User: The target is a bacterial protein-tyrosine-phosphatase: MKRKLLFVCLGNICRSPMAEFVMKDLAEKAGRAEDFEIESRGTSDWEHGNPIHKGTQGIFKQYEIPYSQSKASLQIRPEDFGYFDEIYALDSSNYQDLQAMSPASESHKIKMLVETGVPDPWYTGDFEETYRLVKSSCQKILDEM
The starting binder is an antibody Fv: VH: QVQLQESGPGLVKPSETLSLTCTVSGFSVTRYEWHWVRQAPGKGLEWLGVIIYNGETIYNTPFTSRLTISVDTSKNQFSLKLSSVTAADTAVYYCARSKYGYFDHWGQGTLVTVSS VL: EIVLTQSPDFQSVTPKEKVTITCRASQSVFDFLHWYQQKPDQSPKLLIKHASTLESGIPSRFSGSGSGTDFTLTINSLEAEDAATYYCQQYIYGRLTFGQGTKLEIK

A model of the two together, with the target as the first chain:
């Protein structure tokens, strides 16, 4: 059975798409791509339909991470809480929003990807920091059985 | 309907603190991002600062030592305090809402005059 | 600080003409550049977001283009009601700035 992982940030253009494709790449390189189903969403519709941020695309190019150029921002849907096994919030604001949106029966699936949160590079400009934090956490997820 | 309304004294003495409140109706102040922008008479728009979605504040560099932006969630309001004002702070002050940095709603603006 | 320089500062225009206003950023702002219209004694009004996306309710004679450092606002058949001051605005990496404004008047 595949583990179904969902990464969620505010806009689904910077942090959560980075986590999605970094996790896919780590799983593929470990020969474990078939063990996971991996997607990403936003808590908001602020960037609905917009492509991955150029800064995140730059990270994918720099570190040779394959990604879907058709990936577009999508707000988390009610059915996503039931479908995914593990839902990773990128920061405490995302976590709080997800807890408020979730049915009570699914709230246990929501976790922080990084204990202290991943700073939003939309504001900081530091996409390298985002990558370092995201890669480290995704490697830990991959190492868990 | 989302509406923003600035309120506060229209006259402030030099060296005192300019204090304004933006009342938000039709929408929760705990969502989106909330800015203060000003416009001196006959001049362009000048951004003062914002409180962003995660509760952090970001101030325009010239104002970092004088500016405080805060939120009162129980009243659905956010506020501006600008200390040590001079005549150069005479302007129309706007509150505005954004998502990721473009302003989709503006208040009417309120003129604040700094004069003895 | 990212400086936005608009051109021209002022333009006297004739109805039905095509009008072009430019905004140049001192460094790349990607497509996070937005345009506002401000009439006398009124609040600014959003026209265009993300360089080229027309805001709901704005007439189709308005359009925007560009990316990176060079951006353009176009009014394809000027109407008398378009006499106003126009501002570009960017906000990336916690740094928000406006252009100095472009005033359009009717001849």
């Amino acid at each position: 059975m595949k583990r179904k992982l969902l990464f969620v940030c505010l806009g689904n253009i910077c942090r959560s798409p980075m986590a999605e494709f970094v996790m896919k790449d780590l799983a593929e390189k470990a020969g474990r791509a078939e063990d996971f189903e991996i997607e990403s969403r936003g808590t908001s519709d602020w960037e609905h339909g917009n492509p991955i941020h150029k800064g995140t695309q730059g990270i994918f190019k720099q570190y040779e991470i394959p990604y879907s150029q058709s990936k577009a921002s999508l707000q988390i849907r009610p059915e996503d809480f039931g479908y995914f096994d593990e839902i990773y919030a990128l920061d405490s604001s995302n976590y709080q929003d997800l807890q408020a949106m979730s049915p009570a029966s699914e709230s246990h699936k929501i976790k922080m990807l990084v204990e202290t949160g991943v700073p939003d590079p939309w504001y900081t400009g530091d996409f390298e920091e985002t990558y370092r934090l995201v890669k480290s956490s995704c490697q830990k997820i991959l190492d868990e059985m | 309907q989302v509406q923003l309304q600035e309120s506060g004294p229209g006259l402030v003495k030099p060296s005192e603190t300019l204090s304004l409140t933006c009342t938000v109706s039709g929408f929760s102040v705990t969502r989106y991002e909330w800015h203060w922008v000003r416009q001196a008479p006959g001049k362009g728009l000048e951004w003062l600062g914002v409180i962003i979605y995660n509760g952090e504040t970001i101030y325009n560099t010239p104002f970092t030592s004088r500016l405080t932006i805060s939120v009162d969630t129980s009243k659905n309001q956010f506020s501006l305090k600008l200390s040590s004002v001079t005549a150069a702070d005479t302007a129309v002050y706007y509150c505005a809402r954004s998502k990721y940095g473009y302003f989709d709603h503006w208040g009417q603006g309120t003129l604040v005059t700094v004069s003895s | 600080e990212i400086v936005l320089t608009q051109s021209p500062d002022f333009q006297s225009v004739t109805p039905k003409e095509k009008v072009t206003i430019t905004c140049r950023a001192s460094q790349s702002v990607f497509d996070f550049l937005h345009w506002y219209q401000q009439k006398p004694d009124q609040s600014p009004k959003l026209l265009i977001k993300h360089a080229s996306t027309l805001e709901s309710g704005i007439p189709s004679r308005f359009s925007g283009s560009g990316s990176g450092t060079d951006f353009t606002l176009t009014i394809n058949s000027l109407e008398a009601e378009d006499a106003a001051t126009y501002y570009c605005q960017q906000y990336i990496y916690g740094r928000l700035t406006f252009g100095q404004g472009t005033k359009l008047e009717i001849k």
Where do they meet?

Expert: Every structure and outcome here is computed, and none is measured. HC and LC mark the binder's heavy and light chains, each numbered sequentially rather than by an antibody scheme.

The site centres on three aromatic target residues: Trp46 in a loop, and Trp122 and Tyr123 in a helix. The acidic Glu47 and Asp120 lie beside them. The HC loops gather around target Trp46 and Tyr123, while the LC loops meet target His53, Lys54 and the stretch around Trp122.

User: As a first step, would HC Gly101→Arg help or hurt the interaction?

Expert: It is predicted to help a great deal. The glycine, in CDR-H3, only grazes target Trp122. Arginine packs against Trp122 and Glu47 and forms a salt bridge with the latter. Elsewhere, LC Gly94 gains a backbone hydrogen bond to target Trp122, and LC Tyr93 loses contact with target Phe127. The gain plausibly comes from a side chain that both reaches the ring and offers the acid a polar partner. This becomes the incumbent, the best design so far and the base for further changes.

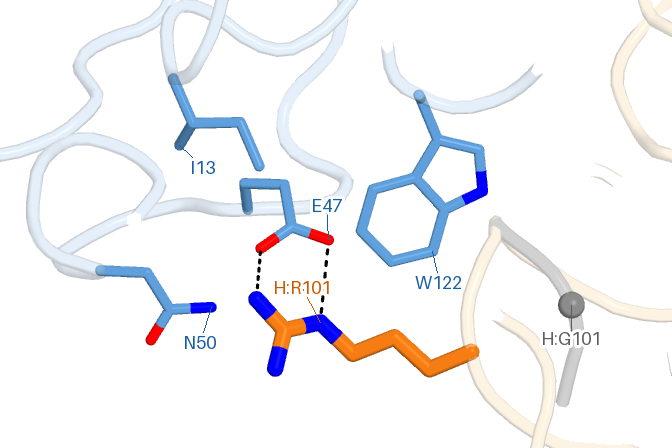
HC Gly101→Arg, with the old side chain gray, the new one orange, and target residues including Glu47 and Trp122 blue. In every panel, a dashed line is a polar contact in that particular model; the discussion ignores those that don't recur across predictions.

User: Judge the HC Lys99→Trp variant: does binding drop?

Expert: Yes, predicted binding drops sharply. This CDR-H3 lysine lies against target Trp46. The variant cannot be placed reliably on the target, so its contacts are unknown, but a rigid indole may not fit where a slender, flexible chain does.

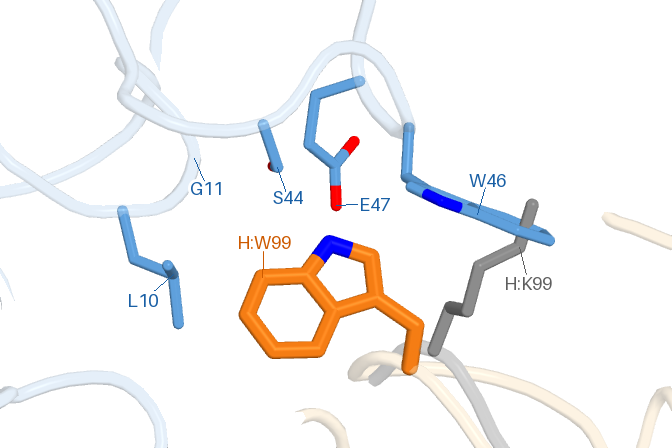
HC Lys99→Trp beside target Trp46 and Glu47.

User: Can you tell me whether HC Arg101→Pro improves or worsens binding?

Expert: It worsens it greatly in the prediction, and no dependable pose emerges. Proline cannot reproduce arginine's salt bridge to target Glu47, and its ring restricts the backbone, which could distort CDR-H3. The incumbent keeps its arginine.

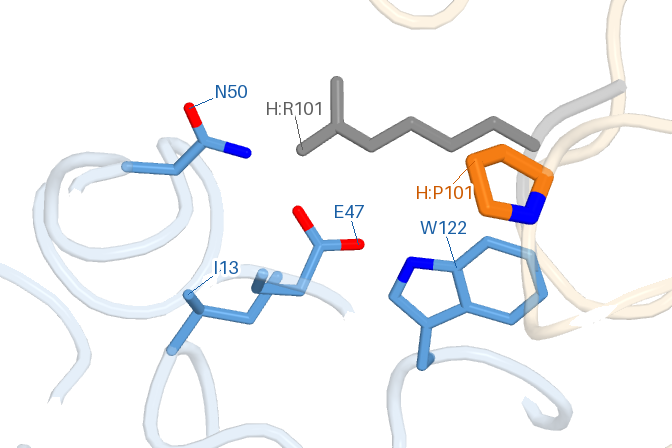
HC Arg101→Pro near target Glu47 and Trp122.

User: After LC Tyr91→Lys, does binding go down?

Expert: Yes, computed binding goes far down. In the incumbent, this CDR-L3 tyrosine only brushes target Trp122 and Tyr123, and the variant's placement is uncertain. Such light contacts don't explain the loss, though the ring may help support the neighbouring loops.

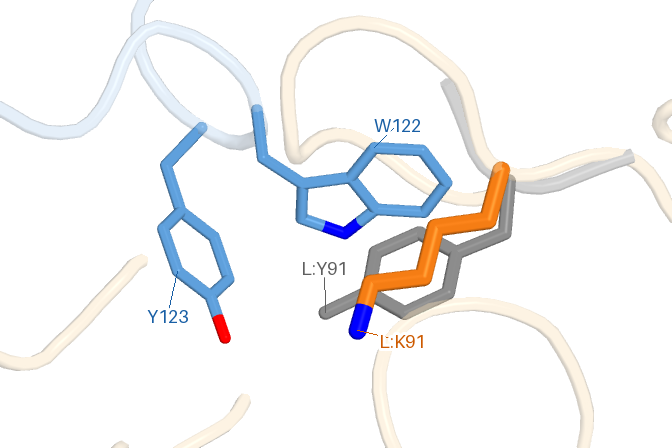
LC Tyr91→Lys with target Trp122 and Tyr123.

User: Is HC Ile52→His a neutral change as far as binding goes?

Expert: No, it is expected to be highly detrimental. The isoleucine, in CDR-H2, rests on target Tyr123, and histidine yields no trustworthy complex. A flat, polar ring is probably a poor substitute for that compact hydrophobic surface.

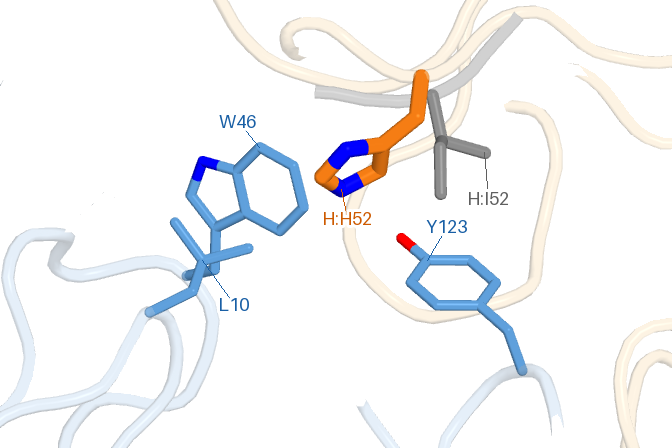
HC Ile52→His, laid onto the earlier design's pose, near target Trp46 and Tyr123.

User: What happens when the binder carries HC Tyr53→Trp/HC Lys99→Phe/LC Tyr93→Ile?

Expert: Predicted binding deteriorates badly, with no settled pose. In the incumbent, HC Tyr53 of CDR-H2 packs against target Leu10, Trp46, Ser93 and Tyr123 and hydrogen-bonds to Arg15, Asp91 and Asp120. Tryptophan lacks the hydroxyl that suits such a polar cluster. However, HC Lys99 also contacts target Trp46, and LC Tyr93 meets target Trp122 and Gly125, so no single change can take the blame.

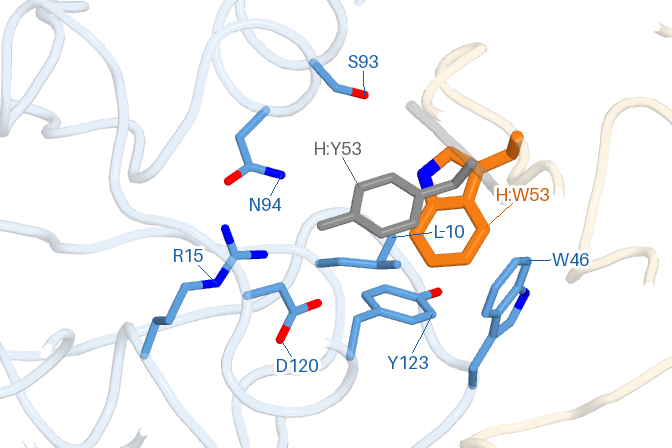
HC Tyr53→Trp among target Arg15, Ser93, Asp120 and Tyr123.

User: Would LC Tyr93→Met on its own help or hurt?

Expert: It would hurt severely, by the prediction. This CDR-L3 tyrosine lies against target Gly125 and makes a backbone-to-backbone hydrogen bond with Trp122. Methionine could in principle keep that bond, yet the variant has no reliable pose. The aromatic ring may therefore help hold the loop against the target.

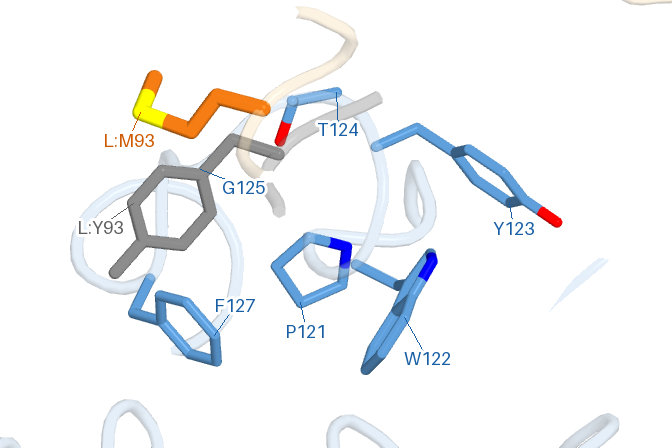
LC Tyr93→Met, overlaid on the earlier design's pose, with target Trp122, Gly125 and Phe127.

User: Judge HC Tyr32→Gly: does binding drop?

Expert: No, modelled binding climbs. The CDR-H1 tyrosine leans on target Trp46, which glycine hardly reaches, while LC Tyr93 regains its contact with target Phe127. Losing a contact doesn't itself explain a gain, but removing the ring or freeing the backbone may let the Fv settle better. The glycine is carried forward in the new incumbent.

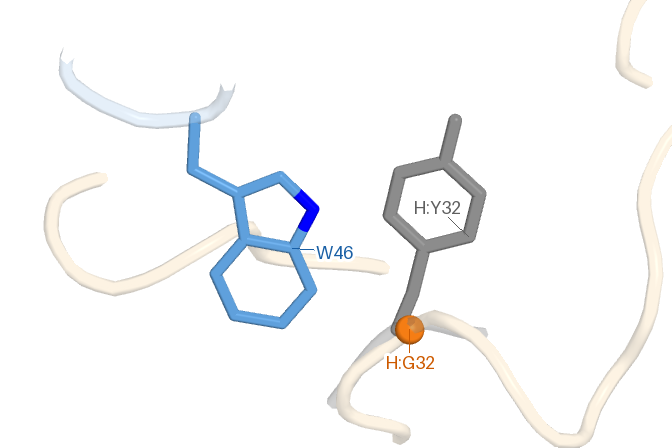
HC Tyr32→Gly next to target Trp46.

User: Does HC Tyr100→Arg/HC Arg101→Tyr/LC Phe30→Trp improve or worsen binding?

Expert: It improves predicted binding. HC Tyr100, in CDR-H3, touches target Leu10, Trp46, Glu47, Trp122 and Tyr123 and hydrogen-bonds to Asp120. Arginine there still packs against both tryptophans, forms salt bridges with both Glu47 and Asp120, and hydrogen-bonds to Tyr123. A long chain with a positive tip suits this mix of rings and acids.

Next door, HC Tyr101 replaces the old salt bridge to target Glu47 with a hydrogen bond and packing, and stays against Trp122. In CDR-L1, LC Trp30 covers target His53 as well as Lys54, where phenylalanine meets only Lys54. LC Phe32 loses target His53, and LC Tyr91 now packs against target Trp122. All three changes enter the incumbent, though this step cannot divide the credit.

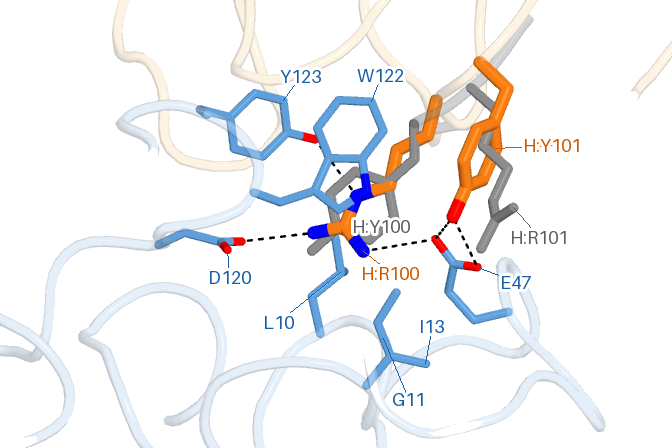
HC Tyr100→Arg/HC Arg101→Tyr with target Glu47, Asp120, Trp122 and Tyr123.

User: After HC Ile52→Trp, does binding go down?

Expert: Yes, it is predicted to fall steeply. Isoleucine's packing against target Tyr123 gives way to an unresolved placement. Since histidine also fares badly, this position seems to favor a compact aliphatic shape over a ring.

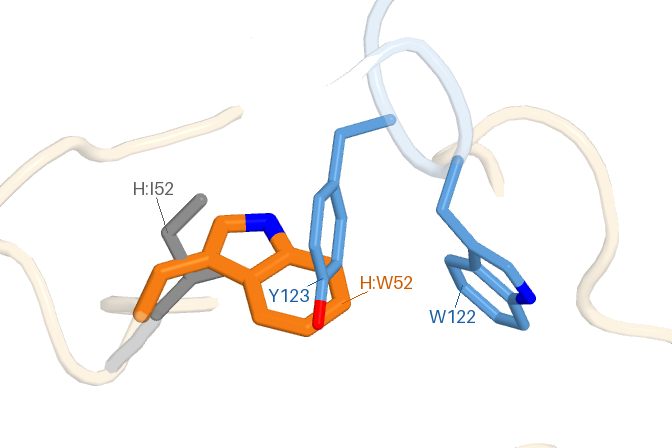
HC Ile52→Trp, placed on the earlier design's pose, beside target Trp122 and Tyr123.

User: Is HC Arg100→Ser neutral?

Expert: No, it is strongly detrimental to computed binding. Serine touches target Trp46 and hydrogen-bonds to its backbone, but both salt bridges disappear, along with arginine's contacts to Trp122 and Tyr123. HC Tyr101 also lets go of target Glu47, and HC Glu33 stops packing against target Tyr123. A new salt bridge from HC Arg31 to target Asp97, and packing of LC Phe32 and LC Ile92 against target Trp122, apparently cannot compensate.

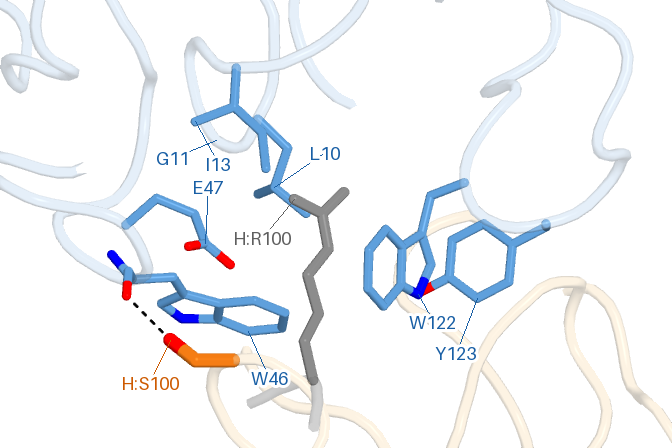
HC Arg100→Ser among target Trp46, Glu47, Trp122 and Tyr123.

User: What happens with HC Arg100→Thr?

Expert: Binding is expected to deteriorate heavily, and there is no credible pose to inspect. Like serine, threonine is short and uncharged, so it presumably cannot span target Glu47 and Asp120 as arginine does.

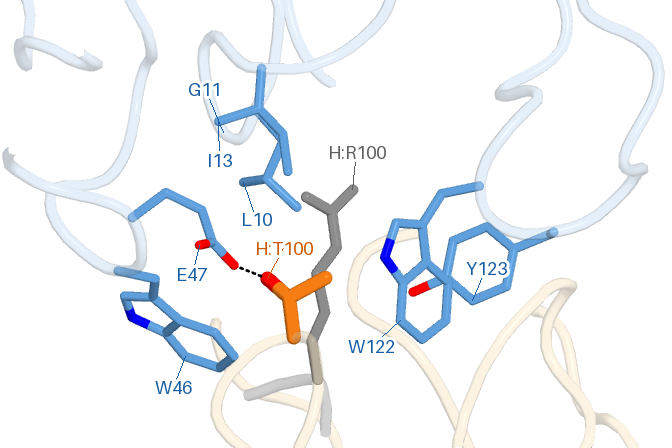
HC Arg100→Thr near target Trp46, Glu47 and Trp122.

User: Would HC Arg100→Phe help or hurt?

Expert: It is predicted to hurt a lot. Phenylalanine fits against target Leu10, Trp46, Glu47 and Trp122, but offers no salt bridges and no hydrogen bond to Tyr123. Filling the space seems insufficient without polar partners for the acids. The incumbent retains HC Arg100.

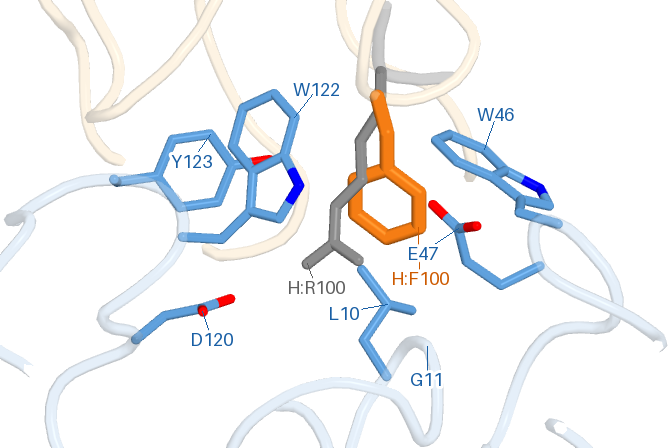
HC Arg100→Phe with target Trp46, Glu47, Asp120 and Trp122.

User: Judge HC Lys99→Gly/HC Arg100→Tyr/LC Trp30→Tyr: does binding drop?

Expert: Yes, modelled binding drops a long way, and the pose is uncertain. The changes remove the lysine chain lying on target Trp46, take away the charge facing Glu47 and Asp120, and shrink the ring over His53 and Lys54. Any of these could contribute, and earlier incumbents accommodate HC Tyr100, so the loss cannot be pinned on that residue alone.

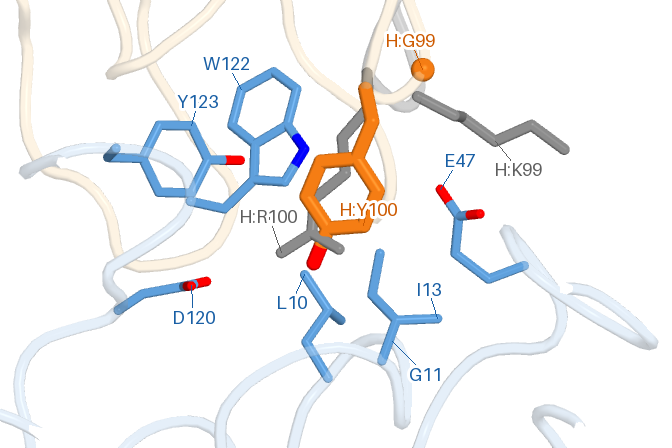
HC Arg100→Tyr/HC Lys99→Gly near target Glu47, Asp120 and Trp122.

User: Can you tell me whether HC Glu33→Trp/HC Asn54→His/HC Tyr101→Met improves or worsens binding?

Expert: It greatly worsens predicted binding, leaving no well-defined complex. HC Glu33, in CDR-H1, packs against target Trp46 and Tyr123 and hydrogen-bonds to the latter. HC Asn54, in CDR-H2, only skims target Ser93, and HC Tyr101 hydrogen-bonds to target Glu47. Crowding and lost hydrogen bonds are plausible causes, but the changes cannot be separated. The incumbent stands.

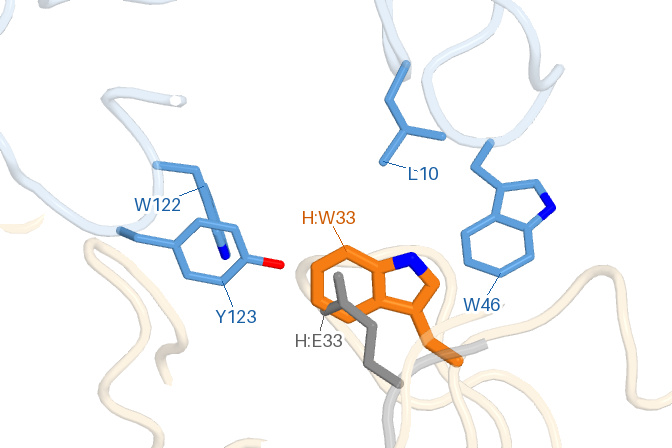
HC Glu33→Trp beside target Trp46 and Tyr123.

User: Which design comes out best overall?

Expert: It is the one carrying HC Tyr32→Gly/HC Tyr100→Arg/HC Gly101→Tyr/LC Phe30→Trp relative to the start. Its predicted binding is far better than the starting design's, and its interface is modelled with confidence.

Its sequence is: VH: QVQLQESGPGLVKPSETLSLTCTVSGFSVTRGEWHWVRQAPGKGLEWLGVIIYNGETIYNTPFTSRLTISVDTSKNQFSLKLSSVTAADTAVYYCARSKRYYFDHWGQGTLVTVSS VL: EIVLTQSPDFQSVTPKEKVTITCRASQSVWDFLHWYQQKPDQSPKLLIKHASTLESGIPSRFSGSGSGTDFTLTINSLEAEDAATYYCQQYIYGRLTFGQGTKLEIK

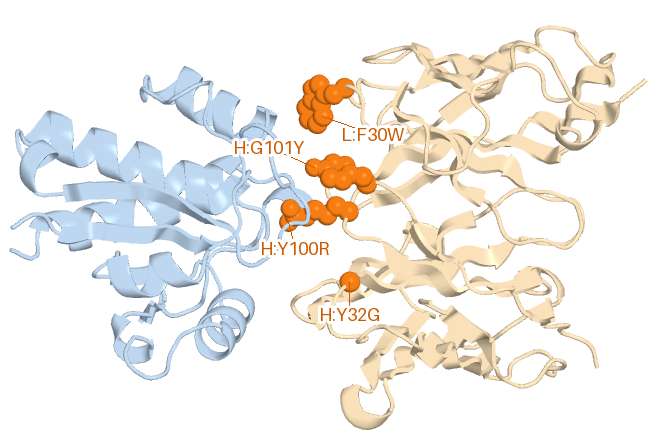
The whole final complex, with the target pale blue, the binder pale orange, and side chains that differ from the start as orange spheres.

User: What does this target want from a binder?

Expert: The predictions favor packing against target Trp46, Trp122 and Tyr123 while giving the nearby acids polar partners. The clearest case is HC Arg100, whose length and charge let it bridge target Glu47 and Asp120. At HC position 101, they favor a side chain that reaches target Trp122 and bonds to Glu47: tyrosine beside HC Arg100, or arginine beside HC Tyr100.

Around that core, they favor compact, hydrophobic HC Ile52 on target Tyr123, slender HC Lys99 on target Trp46, and aromatic LC Tyr91 and LC Tyr93 in a loop whose backbone bonds to target Trp122. Glycine does better than tyrosine at HC position 32. The best design also uses hydrogen bonds from HC Glu33 and HC Tyr53 and packing from HC Ile58 and LC Trp30, though no step isolates their value.

The predictions argue against short or purely hydrophobic residues at HC 100, proline at HC 101, histidine or tryptophan at HC 52, tryptophan at HC 99, and swapping the CDR-L3 tyrosines for flexible chains.